Biochemist: The target is the 50S ribosomal protein L29 from Xanthobacter: MTVSLRHQAEEAELDLMEYRDWIEILSGTQDEKARRTPEQLANMRIRLGRKEAIAETLGRLADRADARRAAEQGSTAA

The starting binder is a nanobody: QVQLVESGGGLVQVGGSLRLSCVVSGSVSDLLLMGWYRQAPGKRREMVADIFSDGSTRYAGSVKGRFTISRDNAKKTSYLQMNNVKPEDTGVYYCRLRDDNSYWGQGTQVTVSS

A model of the two together, with the target as the first chain:
Amino acid sequence: MTVSLRHQAEEAELDLMEYRDWIEILSGTQDEKARRTPEQLANMRIRLGRKEAIAETLGRLADRADARRAAEQGSTAA
Amino acid sequence: QVQLVESGGGLVQVGGSLRLSCVVSGSVSDLLLMGWYRQAPGKRREMVADIFSDGSTRYAGSVKGRFTISRDNAKKTSYLQMNNVKPEDTGVYYCRLRDDNSYWGQGTQVTVSS
Repeated sequence: MTVSLRHQAEEAELDLMEYRDWIEILSGTQDEKARRTPEQLANMRIRLGRKEAIAETLGRLADRADARRAAEQGSTAA
Repeated sequence: QVQLVESGGGLVQVGGSLRLSCVVSGSVSDLLLMGWYRQAPGKRREMVADIFSDGSTRYAGSVKGRFTISRDNAKKTSYLQMNNVKPEDTGVYYCRLRDDNSYWGQGTQVTVSS
């Protein structure tokens, strides 16, 4: 199944925002089941950086695809 | 092998109420953060409410005071009670489970009619 670049970009942005929020929750919790070591949190922040790069790249690609599609639609309307 | 199954979506009149349920099945060691997101047509998926394993809750500003999230750990279920619904509440509601992994349900449609 092929999903659009816009869909992929939106999913990447959601994943990024949700993961950032999760790190904040874990950093403030006293719940033992949710406890993470400083090393684990550091590794999660590295993964966050990768998610930021993915979301940025997909966003740029989706923007270009949307612009091309809009130009094509404008041409056919004439 | 974790599955999240939403139920309870449908048509509701403005000012009315609806209760959504999400059942978690499969091999899950801990039920840490359970929550609900929604996506209206043409918009991005947004957080609506969540409830952490310690019982603490959070709500989007647009639903605070109208929606209530709860959970039943024995049934591995979260609930979203939607009261005084508005047209802007229309959308697909996705349940969520977060621990070291992130899990989403398939979504259930909620449509608020005038």

How does it sit?

Structural biologist: All structures and outcomes here come from a prediction model, so real binding may differ. Numbering runs sequentially along each chain, without an antibody scheme.

The binder's Leu32 and Leu33 in CDR1 and Phe52 in CDR2 gather around the target's helical Trp22. Framework residues Tyr37, Arg45 and Trp104 cover the target's Leu14. Salt bridges join the binder's Arg96 and Arg98 to Glu18, its Arg58 to Asp21, and its Asp100 to Arg36.

Biochemist: The binder's Leu32 lies against the target's Trp22, Lys33 and Ala34. Would glutamate in place of Leu32 be predicted to mature affinity?

Structural biologist: No, it sharply erodes predicted affinity, and the mutant has no reliable placement on the target. Despite the nearby lysine, a carboxylate is probably a poor substitute for a nonpolar side chain against the tryptophan ring.

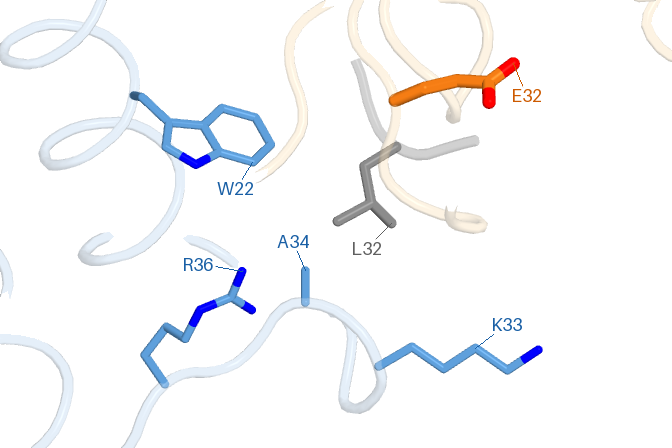
Glutamate in place of Leu32 near the target's Trp22, Lys33, Ala34 and Arg36, with the old side chain gray, the new one orange and target residues blue. The close-ups each come from a single predicted structure, whose polar contacts are dashed; the text goes by what most predictions agree on, which may be fewer bonds.

Biochemist: Ser53 in CDR2 hydrogen-bonds to the target's Asp31. Tell me what lysine in place of Ser53 does to predicted affinity.

Structural biologist: It should lower it. The model cannot settle on a pose, so the reason is uncertain. Lysine could pair with Asp31, but the same target loop carries Lys33, which may repel it.

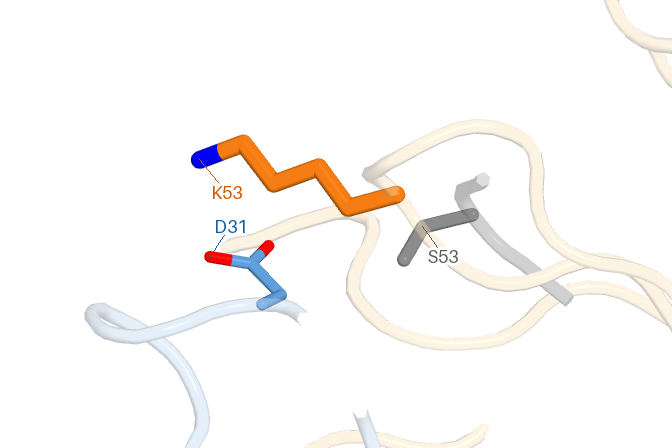
Lysine in place of Ser53, with the target's Asp31.

Biochemist: Its neighbor Asp54 only grazes the target's Asp31. Is binding expected to be better or worse with tyrosine in place of Asp54?

Structural biologist: Worse, apparently. The ring rests on Asp31, and the binder's Arg98 gains contact with Glu18. However, Ser53 loses its hydrogen bond, Phe52 leaves the target's Thr29, and Leu33 leaves its Ile25. The added bulk seems to unseat the neighbors.

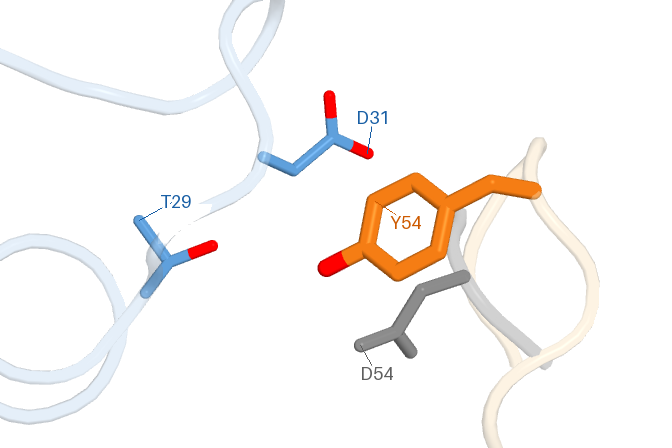
Tyrosine in place of Asp54, with the target's Thr29 and Asp31.

Biochemist: Back to Leu32, against the target's Trp22, Lys33 and Ala34. Would glycine in place of Leu32 count as maturing predicted affinity?

Structural biologist: No, the predicted loss is large, with no dependable pose. Glycine adds no charge, which suggests that losing leucine's nonpolar bulk is damaging in itself, though a looser CDR1 could contribute.

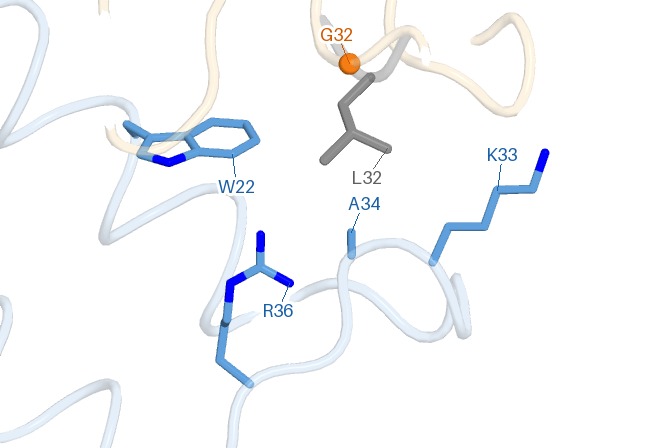
Glycine in place of Leu32, overlaid on the earlier pose, with the target's Trp22, Lys33, Ala34 and Arg36.

Biochemist: Arg96 in CDR3 leans on the target's Glu18 and forms a salt bridge with it. What does tyrosine in place of Arg96 do to predicted affinity?

Structural biologist: It raises it in the prediction, and this mutant becomes the running best. Tyr96 only brushes Glu18 in this structure, so the contacts don't explain the gain. Perhaps Arg98 already satisfies that glutamate, making a second positive charge unnecessary.

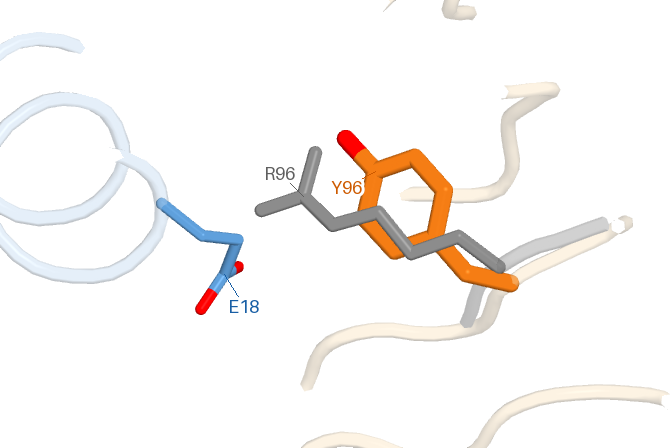
Tyrosine in place of Arg96, with the target's Glu18.

Biochemist: We carry Tyr96 forward. The binder's Arg98 bridges to Glu18 and lies against Trp22. Should binding be predicted better or worse with leucine in place of Arg98?

Structural biologist: Much worse, by the prediction, and no trustworthy pose emerges. Leucine could offer Trp22 a nonpolar surface, but it cannot pair with Glu18. With Arg96 gone, this replacement probably strips that glutamate of its remaining charged partner.

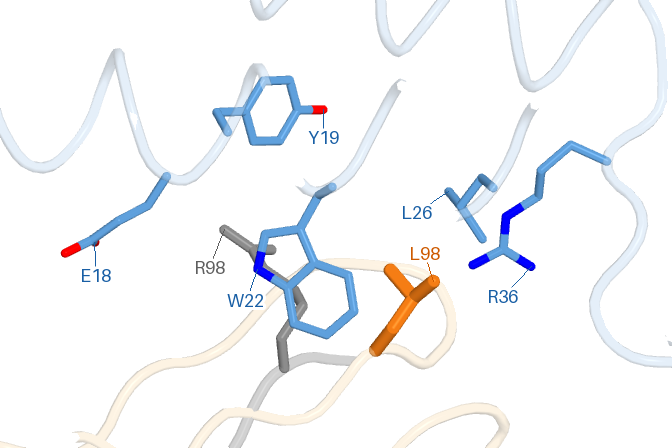
Leucine in place of Arg98, with the target's Glu18, Tyr19, Trp22, Leu26 and Arg36.

Biochemist: Consider Ser53 again, with its hydrogen bond to the target's Asp31. Would isoleucine in place of Ser53 be an affinity-maturing change in the model?

Structural biologist: Yes, it matures predicted affinity, and the running best now has both Ile53 and Tyr96. Isoleucine gives up the hydrogen bond but nestles against the target's Asp31 and Lys33, while the binder's Asp30 gains a salt bridge to Lys33. Charged residues have nonpolar stems, and isoleucine may cover these while helping to position the lysine.

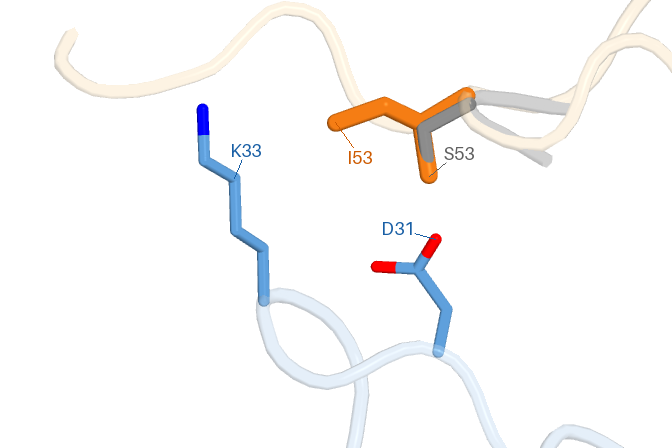
Isoleucine in place of Ser53, with the target's Asp31 and Lys33.

Biochemist: Asp99 in CDR3 began with a backbone hydrogen bond to the target's Trp22, but hardly meets it in the running best. Tell me the predicted effect of serine in place of Asp99.

Structural biologist: It leaves predicted affinity about unchanged, so Asp99 stays. Serine is equally peripheral. The binder's Asp100 loses its salt bridge to Arg36 without evident cost, suggesting that this pair contributes little.

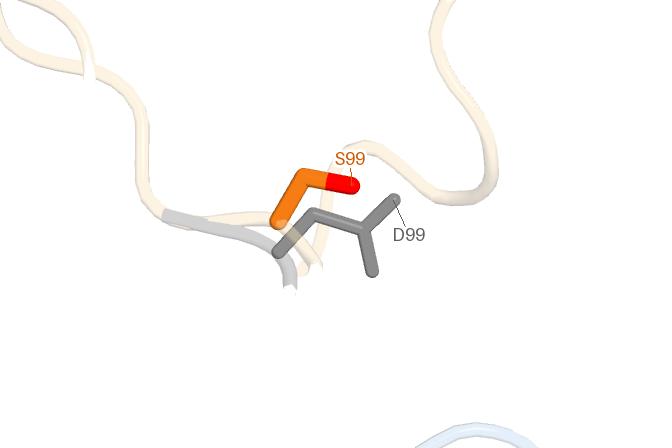
Serine in place of Asp99, with no target residue close enough to be drawn.

Biochemist: At that same glancing contact with Trp22, is binding expected to be better or worse with glutamate in place of Asp99?

Structural biologist: Neither, the prediction is similar and the running best stands. The longer side chain still only skims Trp22. This position seems too far from the target for modest changes in length or charge to matter.

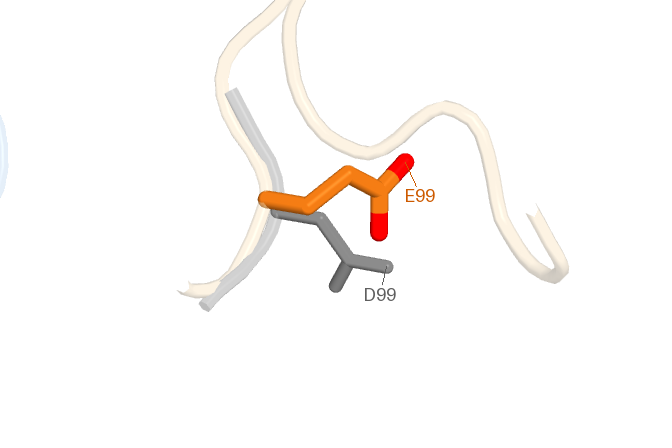
Glutamate in place of Asp99, with no target residue near enough to show.

Biochemist: The binder's Asp54 still just grazes the target's Asp31. Would glutamine in place of Asp54 mature predicted affinity?

Structural biologist: No, it erodes it badly in the model. Gln54 rests on Asp31 and hydrogen-bonds to it, and the binder's Asp100 gains a backbone hydrogen bond to Arg47. But Ile53 loses contact with Asp31, Phe52 with Thr29, and Asp30 its close fit against Lys33. As with tyrosine, reaching Asp31 from here appears to displace more useful contacts.

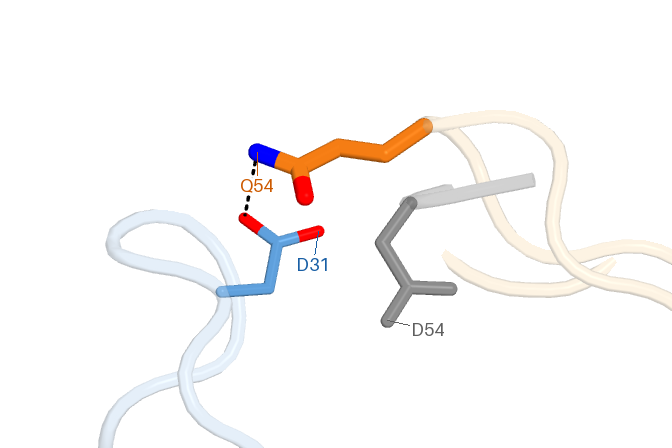
Glutamine in place of Asp54, with the target's Asp31.

Biochemist: Leu33 in CDR1 sits against the target's Trp22 and Ile25. What does asparagine in place of Leu33 do to expected affinity?

Structural biologist: It lowers it in the prediction. Asn33 keeps only faint contact with either residue. Its shape resembles leucine's, but the smaller, polar amide probably makes a poor cover for this hydrophobic patch of helix.

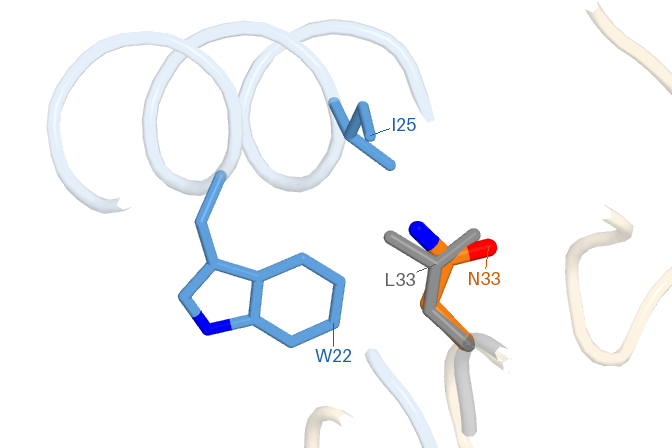
Asparagine in place of Leu33, with the target's Trp22 and Ile25.

Biochemist: The binder's Phe52 contacts the target's Trp22, Ile25, Thr29 and Ala34. Is predicted binding better or worse with tyrosine in place of Phe52?

Structural biologist: Far worse, it appears, and the model finds no convincing arrangement. Only a hydroxyl is added, but the ring sits where the target's helix meets its loop. That niche may have neither room nor a hydrogen-bonding partner for it.

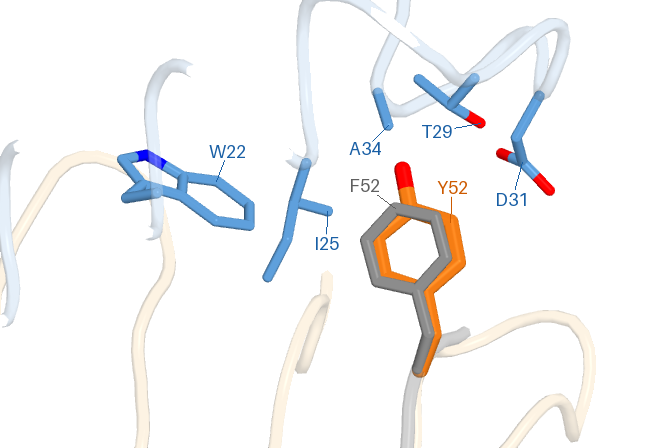
Tyrosine in place of Phe52, overlaid on the earlier pose, with the target's Trp22, Ile25, Thr29, Asp31 and Ala34.

Biochemist: Ser102 in CDR3 makes only slight contact with the target's Glu18. Would glutamate in place of Ser102 be predicted to mature affinity?

Structural biologist: No, predicted affinity falls steeply and the pose becomes uncertain. The replacement puts a larger, negative side chain near the target's Glu18 and Asp15, so repulsion is a likely cause, perhaps with crowding.

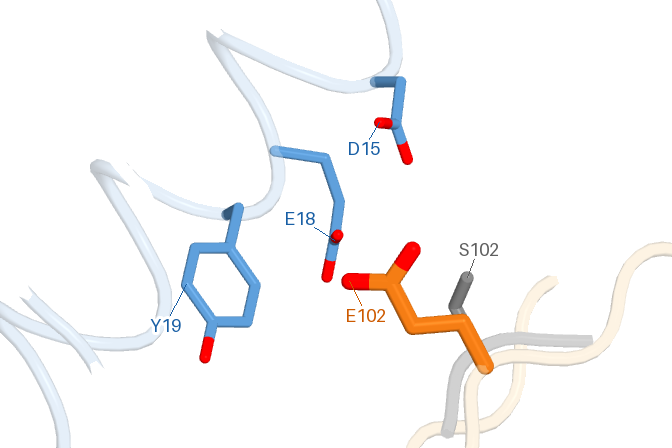
Glutamate in place of Ser102, overlaid on the earlier pose, with the target's Asp15, Glu18 and Tyr19.

Biochemist: With Ile53 and Tyr96 now present, and Asp54 at the fringe of the target's Asp31, tell me what tyrosine in place of Asp54 does to predicted affinity.

Structural biologist: It lowers it greatly in the model, this time leaving no reliable pose. The earlier tyrosine mutant suggests why: a bulky side chain here may disturb how the rest of CDR2 meets the target's loop.

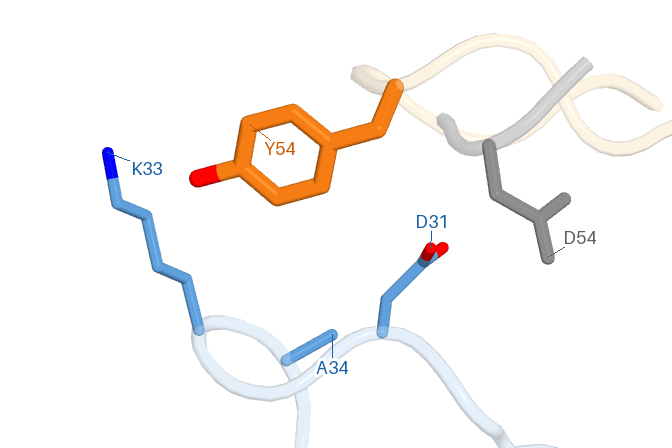
Tyrosine in place of Asp54, with the target's Asp31, Lys33 and Ala34.

Biochemist: The binder's Ile53 rests on the target's Asp31 and Lys33. Is binding expected to be better or worse with asparagine in place of Ile53?

Structural biologist: Worse, according to the prediction. Asn53 touches Asp31 and hydrogen-bonds to it, but no longer lies against Lys33. Serine made such a bond too, so nonpolar contact spanning both residues seems more valuable here.

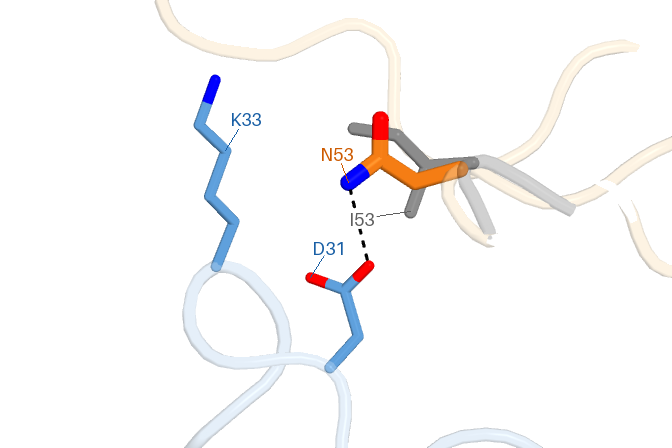
Asparagine in place of Ile53, with the target's Asp31 and Lys33.

Biochemist: Return to Leu33, against the target's Trp22 and Ile25. Would valine in place of Leu33 mature affinity in the model?

Structural biologist: No, it severely erodes predicted affinity, and the binder cannot be placed with confidence. Valine is hydrophobic, but it is shorter and branches next to the backbone. Since even asparagine fares less badly, leucine's reach and shape probably matter alongside its nonpolar character.

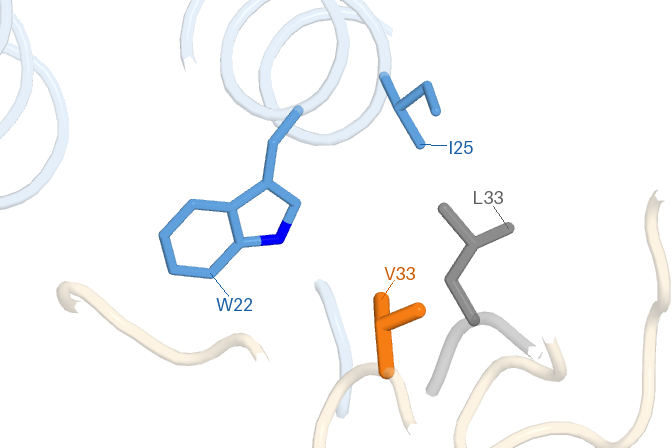
Valine in place of Leu33, with the target's Trp22 and Ile25.

Biochemist: In the running best, Tyr96 now lies against the target's Glu18 and hydrogen-bonds to it. What does glutamate in place of Tyr96 do to predicted affinity?

Structural biologist: It should lower it drastically, and no clear pose remains. Arginine and tyrosine can both donate a hydrogen bond to Glu18, whereas another carboxylate would probably repel it.

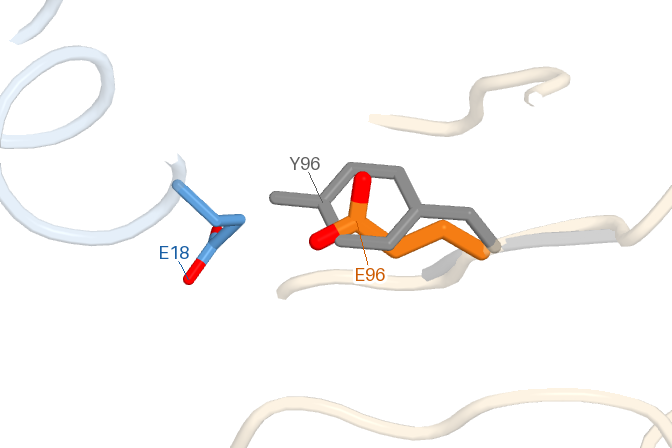
Glutamate in place of Tyr96, overlaid on the earlier pose, with the target's Glu18.

Biochemist: Leu32 currently contacts the target's Trp22 and Lys33. Is predicted binding better or worse with histidine in place of Leu32?

Structural biologist: Much worse in the model. His32 meets Trp22 and Ala34 but loses Lys33, and the binder's Ile53 comes away from Asp31. Together with glutamate and glycine, this suggests the site needs a nonpolar, leucine-like shape that a flat, polar ring cannot supply.

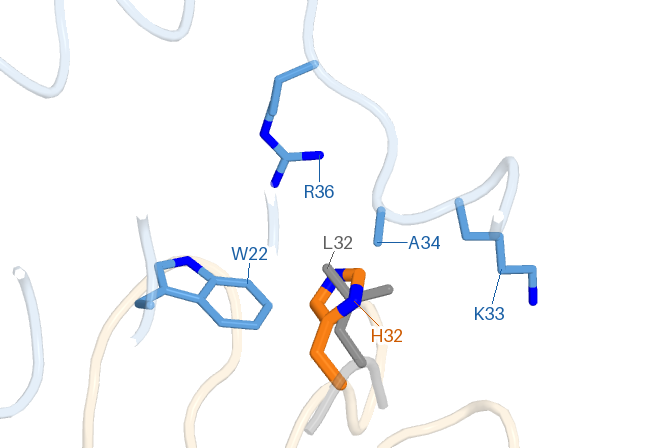
Histidine in place of Leu32, with the target's Trp22, Lys33, Ala34 and Arg36.

Biochemist: And Ser102, lightly touching the target's Glu18: would tyrosine in place of Ser102 be predicted to mature affinity?

Structural biologist: No, it erodes predicted affinity. The ring settles against Glu18, the binder's Arg45 gains a salt bridge to that residue, and its Asp50 moves away from the like-charged Asp21. Yet Tyr96 loses its hydrogen bond to Glu18, and Tyr37 leaves the target's Leu14. The bulk seems to shift the interface at a net cost.

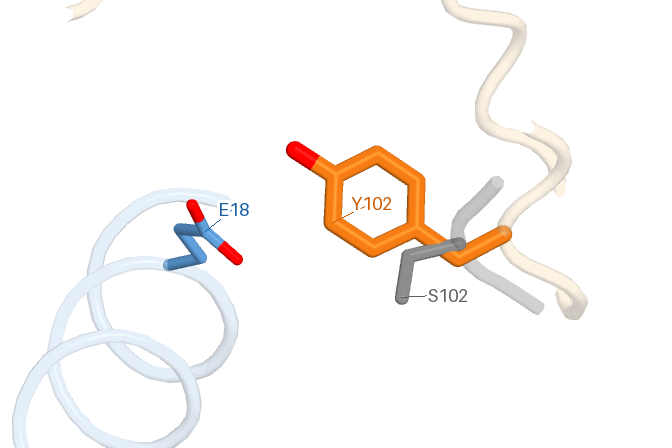
Tyrosine in place of Ser102, with the target's Glu18.

Biochemist: Which design is best overall?

Structural biologist: The one with isoleucine in place of Ser53 and tyrosine in place of Arg96. It is predicted to bind far better than the start, with a confidently modelled interface. Its sequence is: QVQLVESGGGLVQVGGSLRLSCVVSGSVSDLLLMGWYRQAPGKRREMVADIFIDGSTRYAGSVKGRFTISRDNAKKTSYLQMNNVKPEDTGVYYCYLRDDNSYWGQGTQVTVSS

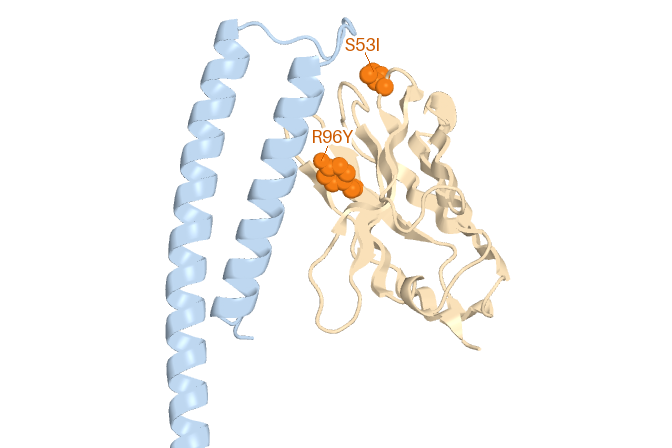
The whole final complex, with the target pale blue, the binder pale orange and the side chains that differ from the start as orange spheres.

Biochemist: So what does this target want from a binder?

Structural biologist: The predictions favor a closely fitted nonpolar surface around its Trp22 and Ile25, supplied by the binder's Leu32, Leu33 and Phe52. They favor isoleucine at binder position 53, against the target's Asp31 and Lys33, with Asp30 pairing with that lysine. For the target's Glu18, they favor the charge of Arg98 alongside the neutral ring of Tyr96. The framework contacts with Leu14 and the bridge from Arg58 to Asp21 persist, though no replacement tests them, and position 99 tolerates serine or glutamate.

The predictions argue against shrinking or adding polarity to the nonpolar cluster, placing acids near Glu18, and enlarging the binder's Asp54 or Ser102. On this surface, a new hydrogen bond or salt bridge is not expected to help when it costs the fit of neighboring residues.